Nanobody substitutions against a peptidoglycan DD-metalloendopeptidase family protein from Flavobacteriaceae

Target sequence: MLANFEQNKGSLPWPVSGIITRKYGIQPHPTFSGIKINSPGLHIVTKAKTDAKSIFNGKILALQSHSGGKKSVLIQHGSYISSYNNLESVYVKKGDIIKTGDKVGKVFTDKISGKTTLLFILSKNINRLNPAKWIRTN

Starting nanobody, numbered sequentially like the target: QVQLVESGGGLVQAGGSLRLSCAASGSTDLILFMGWYRQAPGKQRELVAAISRLGKIKYADSVKGRFTLSRDNAKNTVYLQMNSLKPEDTAVYYCNVESIPSYWGQGTQVTVSS

Nothing here rests on measurement; all structures and effects on binding were predicted.

1. The first step assessed D29H, whose predicted binding was weaker than that of the starting design. In CDR1, D29 had only brushed target residues A62, L63, Q64 and L74, whereas histidine packed against Q64. The contacts did not explain the loss, and the starting sequence remained the working design.

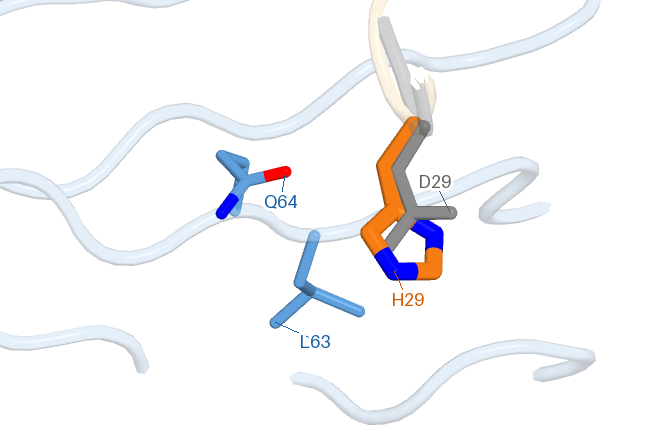
D29H beside target L63 and Q64, with the old side chain gray, the new one orange and target residues blue. In every panel, a dashed line is a polar contact in that particular model; the text goes by what most predictions agree on, which may be fewer bonds.

2. L32H, when placed in the working design, shifted predicted binding sharply downward. L32 in CDR1 had rested against I81 on a target strand, and the histidine variant could not be positioned reliably. A polar ring probably made a poor partner for that hydrocarbon side chain. Leucine stayed.

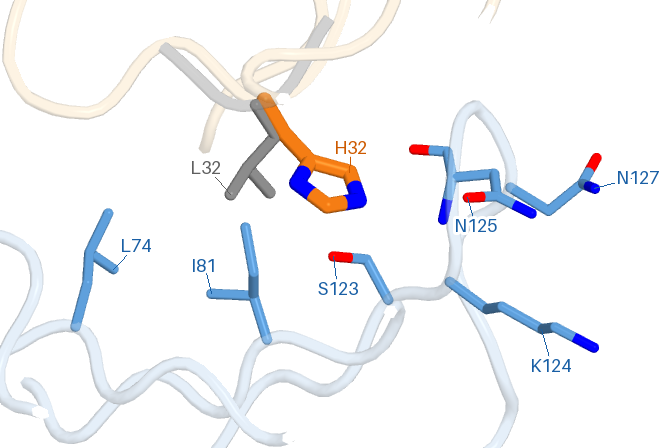
L32H laid onto the earlier design's pose, near target L74, I81 and S123.

3. F33W on the binder raised predicted binding. Like phenylalanine, tryptophan at this CDR1 position lay against target loop residues I126 and N127, and its larger ring may have covered them more fully. Elsewhere, binder E98 gained packing against target R128, while binder K58 lost touch with target I126. F33W entered the working design.

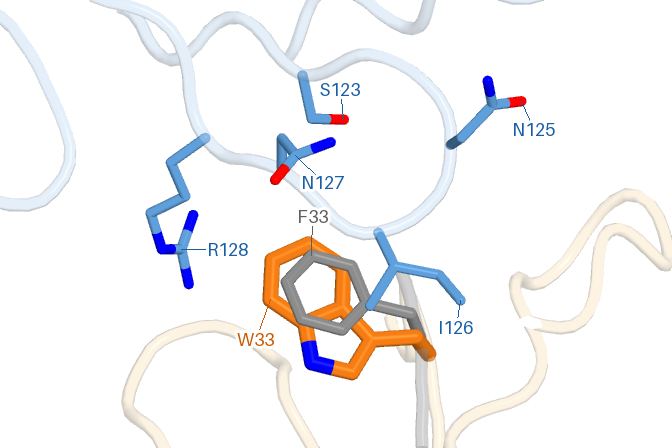
F33W beside target N125, I126, N127 and R128.

4. Introduced into the working design, S99A produced a loss in computed binding. S99 in CDR3 had formed a backbone hydrogen bond to target R128, but alanine held no lasting contact. Since alanine has the same backbone groups, the effect was probably indirect: the serine hydroxyl may have helped shape the loop. Serine was retained.

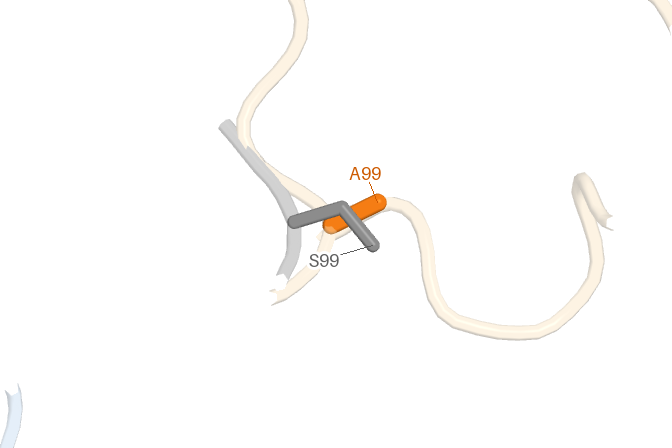
S99A, with no target residue near enough to be drawn.

5. Incorporating L32E was predicted to reduce affinity greatly. Leucine's contact with target I81 gave way to a complex with no dependable geometry. A carboxylate is costly to remove from water, which probably counted against it beside a nonpolar residue. The substitution was dropped.

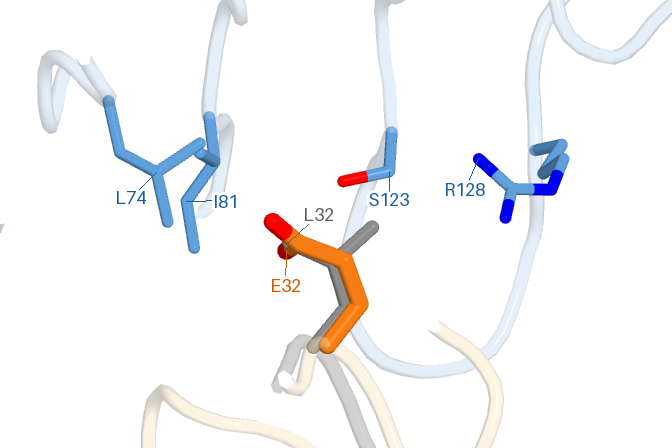
L32E laid onto the earlier design's pose, near target L74, I81, S123 and R128.

6. The S52A variant had stronger predicted binding than the working design. Both serine and alanine at this CDR2 position packed against target N125, so the contacts alone did not account for the gain. Possibly a methyl group was easier to bury than a hydroxyl with no hydrogen bond to the target. S52A was carried forward alongside F33W.

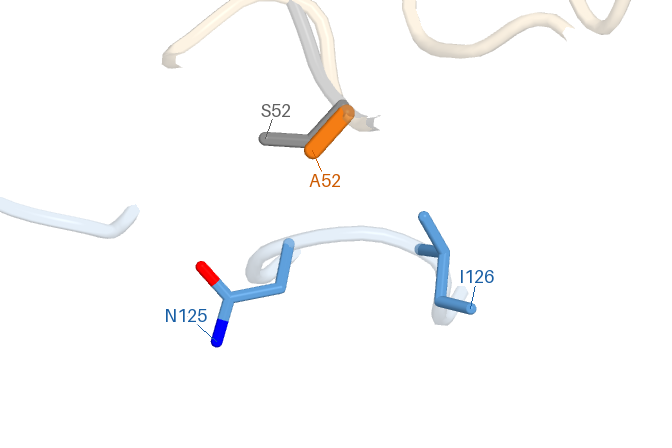
S52A beside target N125 and I126.

7. Placing L54G in the working design moved modelled binding far in the unfavorable direction. L54 in CDR2 had covered target Q76, S79 and I81, where strands meet a loop. With glycine, no trustworthy arrangement of the complex emerged, presumably because the side chain filling that site was gone. Leucine was kept.

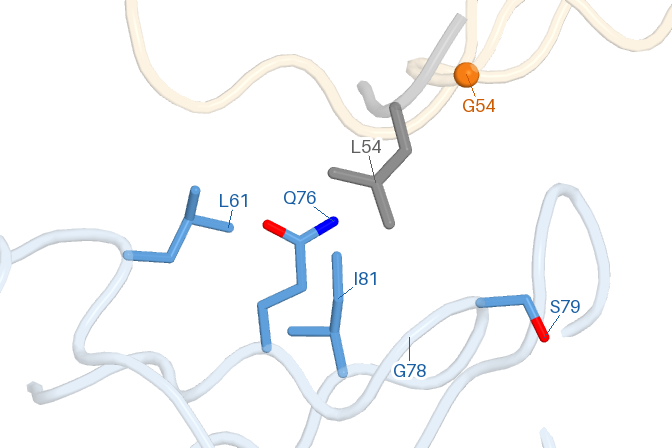
L54G beside target L61, Q76, S79 and I81.

8. With L32Q on the binder, predicted binding fell steeply. Glutamine formed a hydrogen bond to target S123 but gave up leucine's packing against target I81. Because glutamine is neutral, charge alone seemed unable to explain this position's sensitivity, and lost nonpolar contact was the likelier common cause. The working design was unchanged.

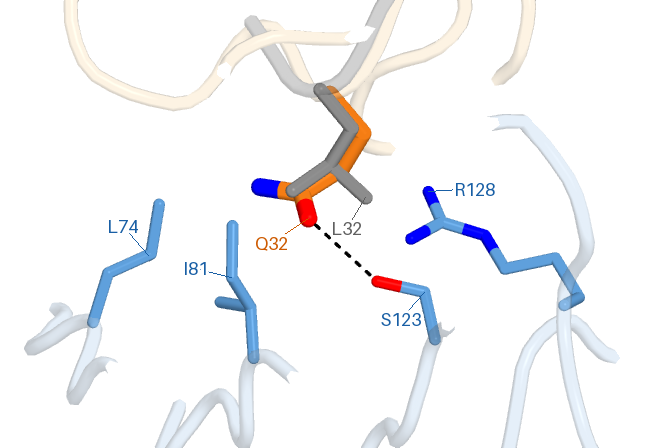
L32Q beside target L74, I81, S123 and R128.

9. Introducing L32Y produced a large loss in predicted binding. Tyrosine packed against target L74 and R128 and hydrogen-bonded to target S83, but leucine's contact with target I81 disappeared. Acquiring more partners did not compensate, which suggested that the site preferred a compact aliphatic group to a long ring with a polar tip. L32 stayed.

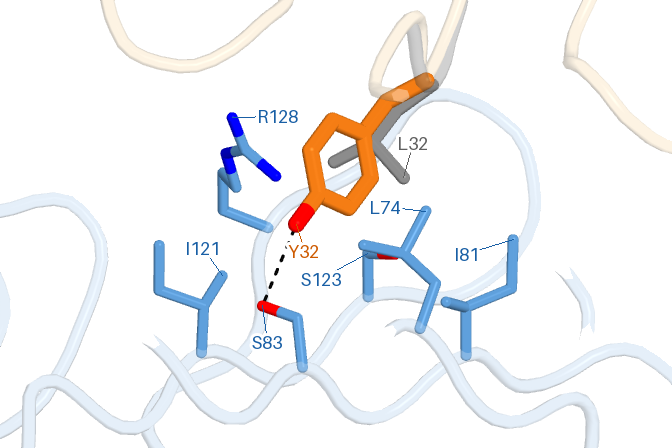
L32Y beside target L74, I81, S83 and R128.

10. Incorporating L54V was expected to reduce affinity substantially. Valine still touched target Q76, S79 and I81, as leucine had, so the identity of the partners did not explain the result. Valine is one carbon shorter and branches nearer the backbone, so it may have filled the site less snugly. Together with glycine, it pointed to a need for leucine's reach, and L54 was retained.

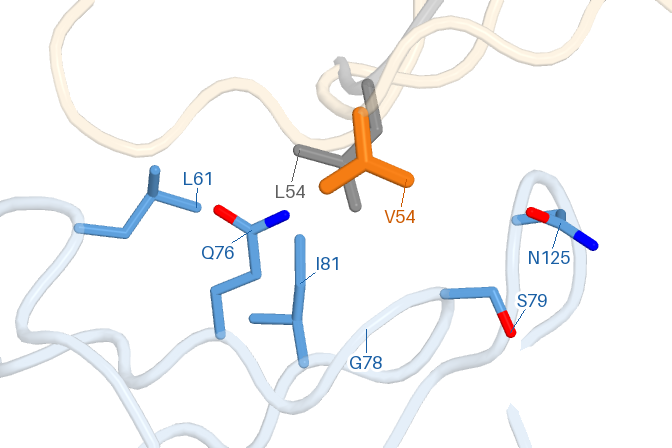
L54V beside target Q76, S79 and I81.

11. The next step assessed P101Y, and predicted binding was stronger than that of the working design. P101 in CDR3 had made no persistent contact, whereas tyrosine reached P40 in a target loop. Aromatic rings pack well against proline, a plausible source of the gain. The interface also adjusted: binder S27 met target Q64, binder R53 moved from target L61 to L74, and binder E98 lost its packing against target R128. P101Y joined F33W/S52A in the working design.

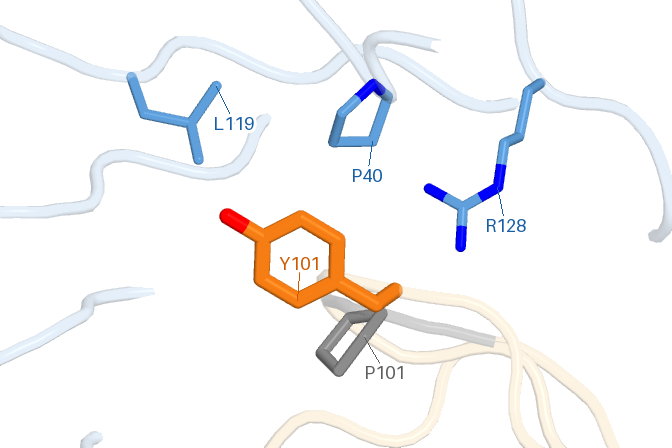
P101Y beside target P40, L119 and R128.

12. L30P, when placed in the working design, shifted computed binding strongly downward. L30 in CDR1 had lain across target strand residues Q64, S72 and L74, and proline kept only Q64 and L74. Binder S27 and D29 also lost their contacts with target Q64, including the backbone hydrogen bond that D29 had by then formed. Binder T28 bonded instead to the backbone of target S65, and binder R53 returned to target L61. Proline restricts the backbone and lacks an amide hydrogen, so it probably distorted CDR1. It was not adopted.

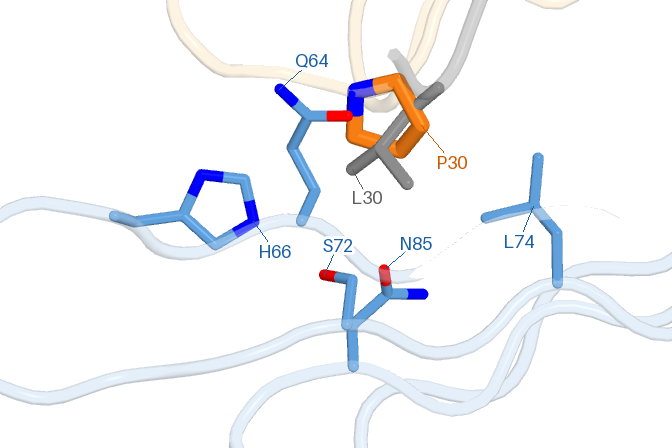
L30P beside target Q64, S72 and L74.

13. L32E on the binder, now in the F33W/S52A/P101Y background, sent predicted binding far down. Glutamate formed a hydrogen bond with target S123 and a salt bridge with target R128, replacing leucine's packing against target L74 and I81. Meanwhile, binder S27 left target Q64, and binder I100 lost both its packing against target I121 and its backbone hydrogen bond to target R128. Even a paired charge apparently could not repay these losses, and leucine remained.

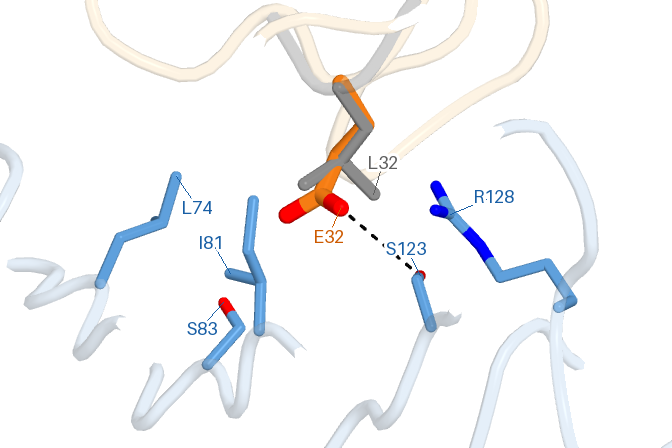
L32E beside target L74, I81, S123 and R128.

14. Introduced into the working design, L30V produced essentially no net change in predicted binding. Like proline, valine kept target Q64 and L74 and lost S72, but this time binder S27 and D29 held their contacts. Binder T28 added a backbone hydrogen bond to target Q64, and binder R53 touched target L61. The comparison suggested that proline's penalty came from disturbing the loop more than from losing S72. With no gain, the working design kept L30.

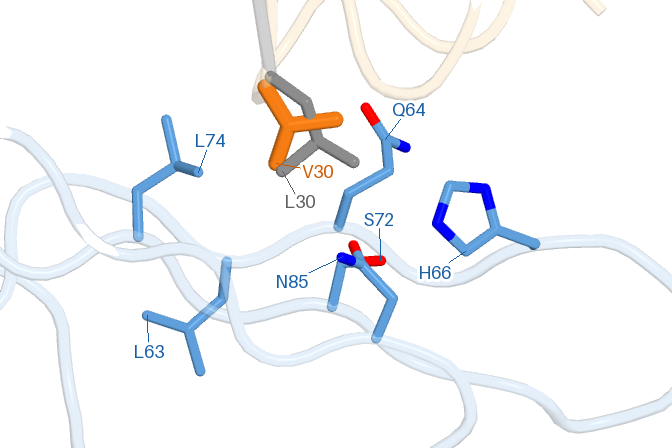
L30V beside target Q64, S72 and L74.

15. Incorporating S27M was predicted to reduce affinity severely. S27 in CDR1 had sat against target Q64, while methionine found no stable partner. Binder D29 lost its packing and backbone hydrogen bond with Q64, binder T28 made a backbone hydrogen bond to target H66, and binder L30 left target S72 while picking up A62 and L63. The longer side chain seemed to have displaced CDR1 along the target strands. Serine stayed.

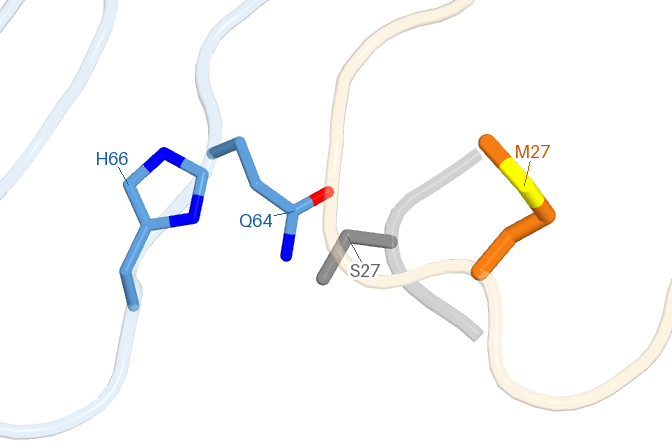
S27M beside target Q64 and H66.

16. The I100H variant had weaker modelled binding than the working design. I100 in CDR3 had packed against target N85 and I121 and made a backbone hydrogen bond to target R128. Histidine kept the packing partners and added target L119, but the hydrogen bond was lost, as was the contact of binder R53 with target L74. The flat, polar ring may have seated CDR3 less well than isoleucine did, and it was set aside.

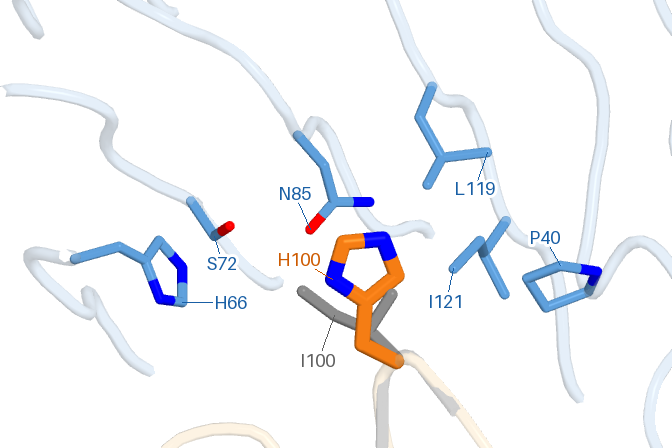
I100H beside target N85, L119 and I121.

The best design overall was F33W/S52A/P101Y, with a confidently modelled interface and far stronger predicted binding than the starting nanobody.

Final sequence: QVQLVESGGGLVQAGGSLRLSCAASGSTDLILWMGWYRQAPGKQRELVAAIARLGKIKYADSVKGRFTLSRDNAKNTVYLQMNSLKPEDTAVYYCNVESIYSYWGQGTQVTVSS

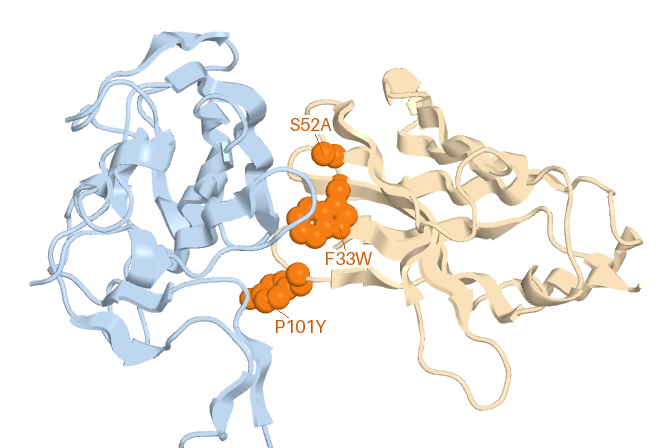
The final complex, with the target pale blue, the binder pale orange and side chains that differ from the start shown as orange spheres.

Against this target, the predictions favored aliphatic side chains on the strands. Binder L32 covered target L74 and I81, binder L54 covered target L61, Q76, S79 and I81, and binder I100 met target N85 and I121. Binder position 30 accepted either leucine or valine. At the target's loops, the predictions favored aromatic rings, with binder W33 against I126, N127 and R128 and binder Y101 against P40, together with a small nonpolar binder A52 beside N125.

Polar contacts centered on two target residues. Q64 was engaged by binder S27 and D29, while R128 formed a salt bridge with binder E98 and hydrogen bonds with the backbones of binder S99 and I100. The predictions favored preserving the loop shapes behind these contacts, and so avoiding methionine at binder position 27, histidine at 29 or 100, proline at 30 and alanine at 99. They argued strongly against shortening L54 and against polar, charged or bulky replacements for L32, even those that made a new hydrogen bond or salt bridge.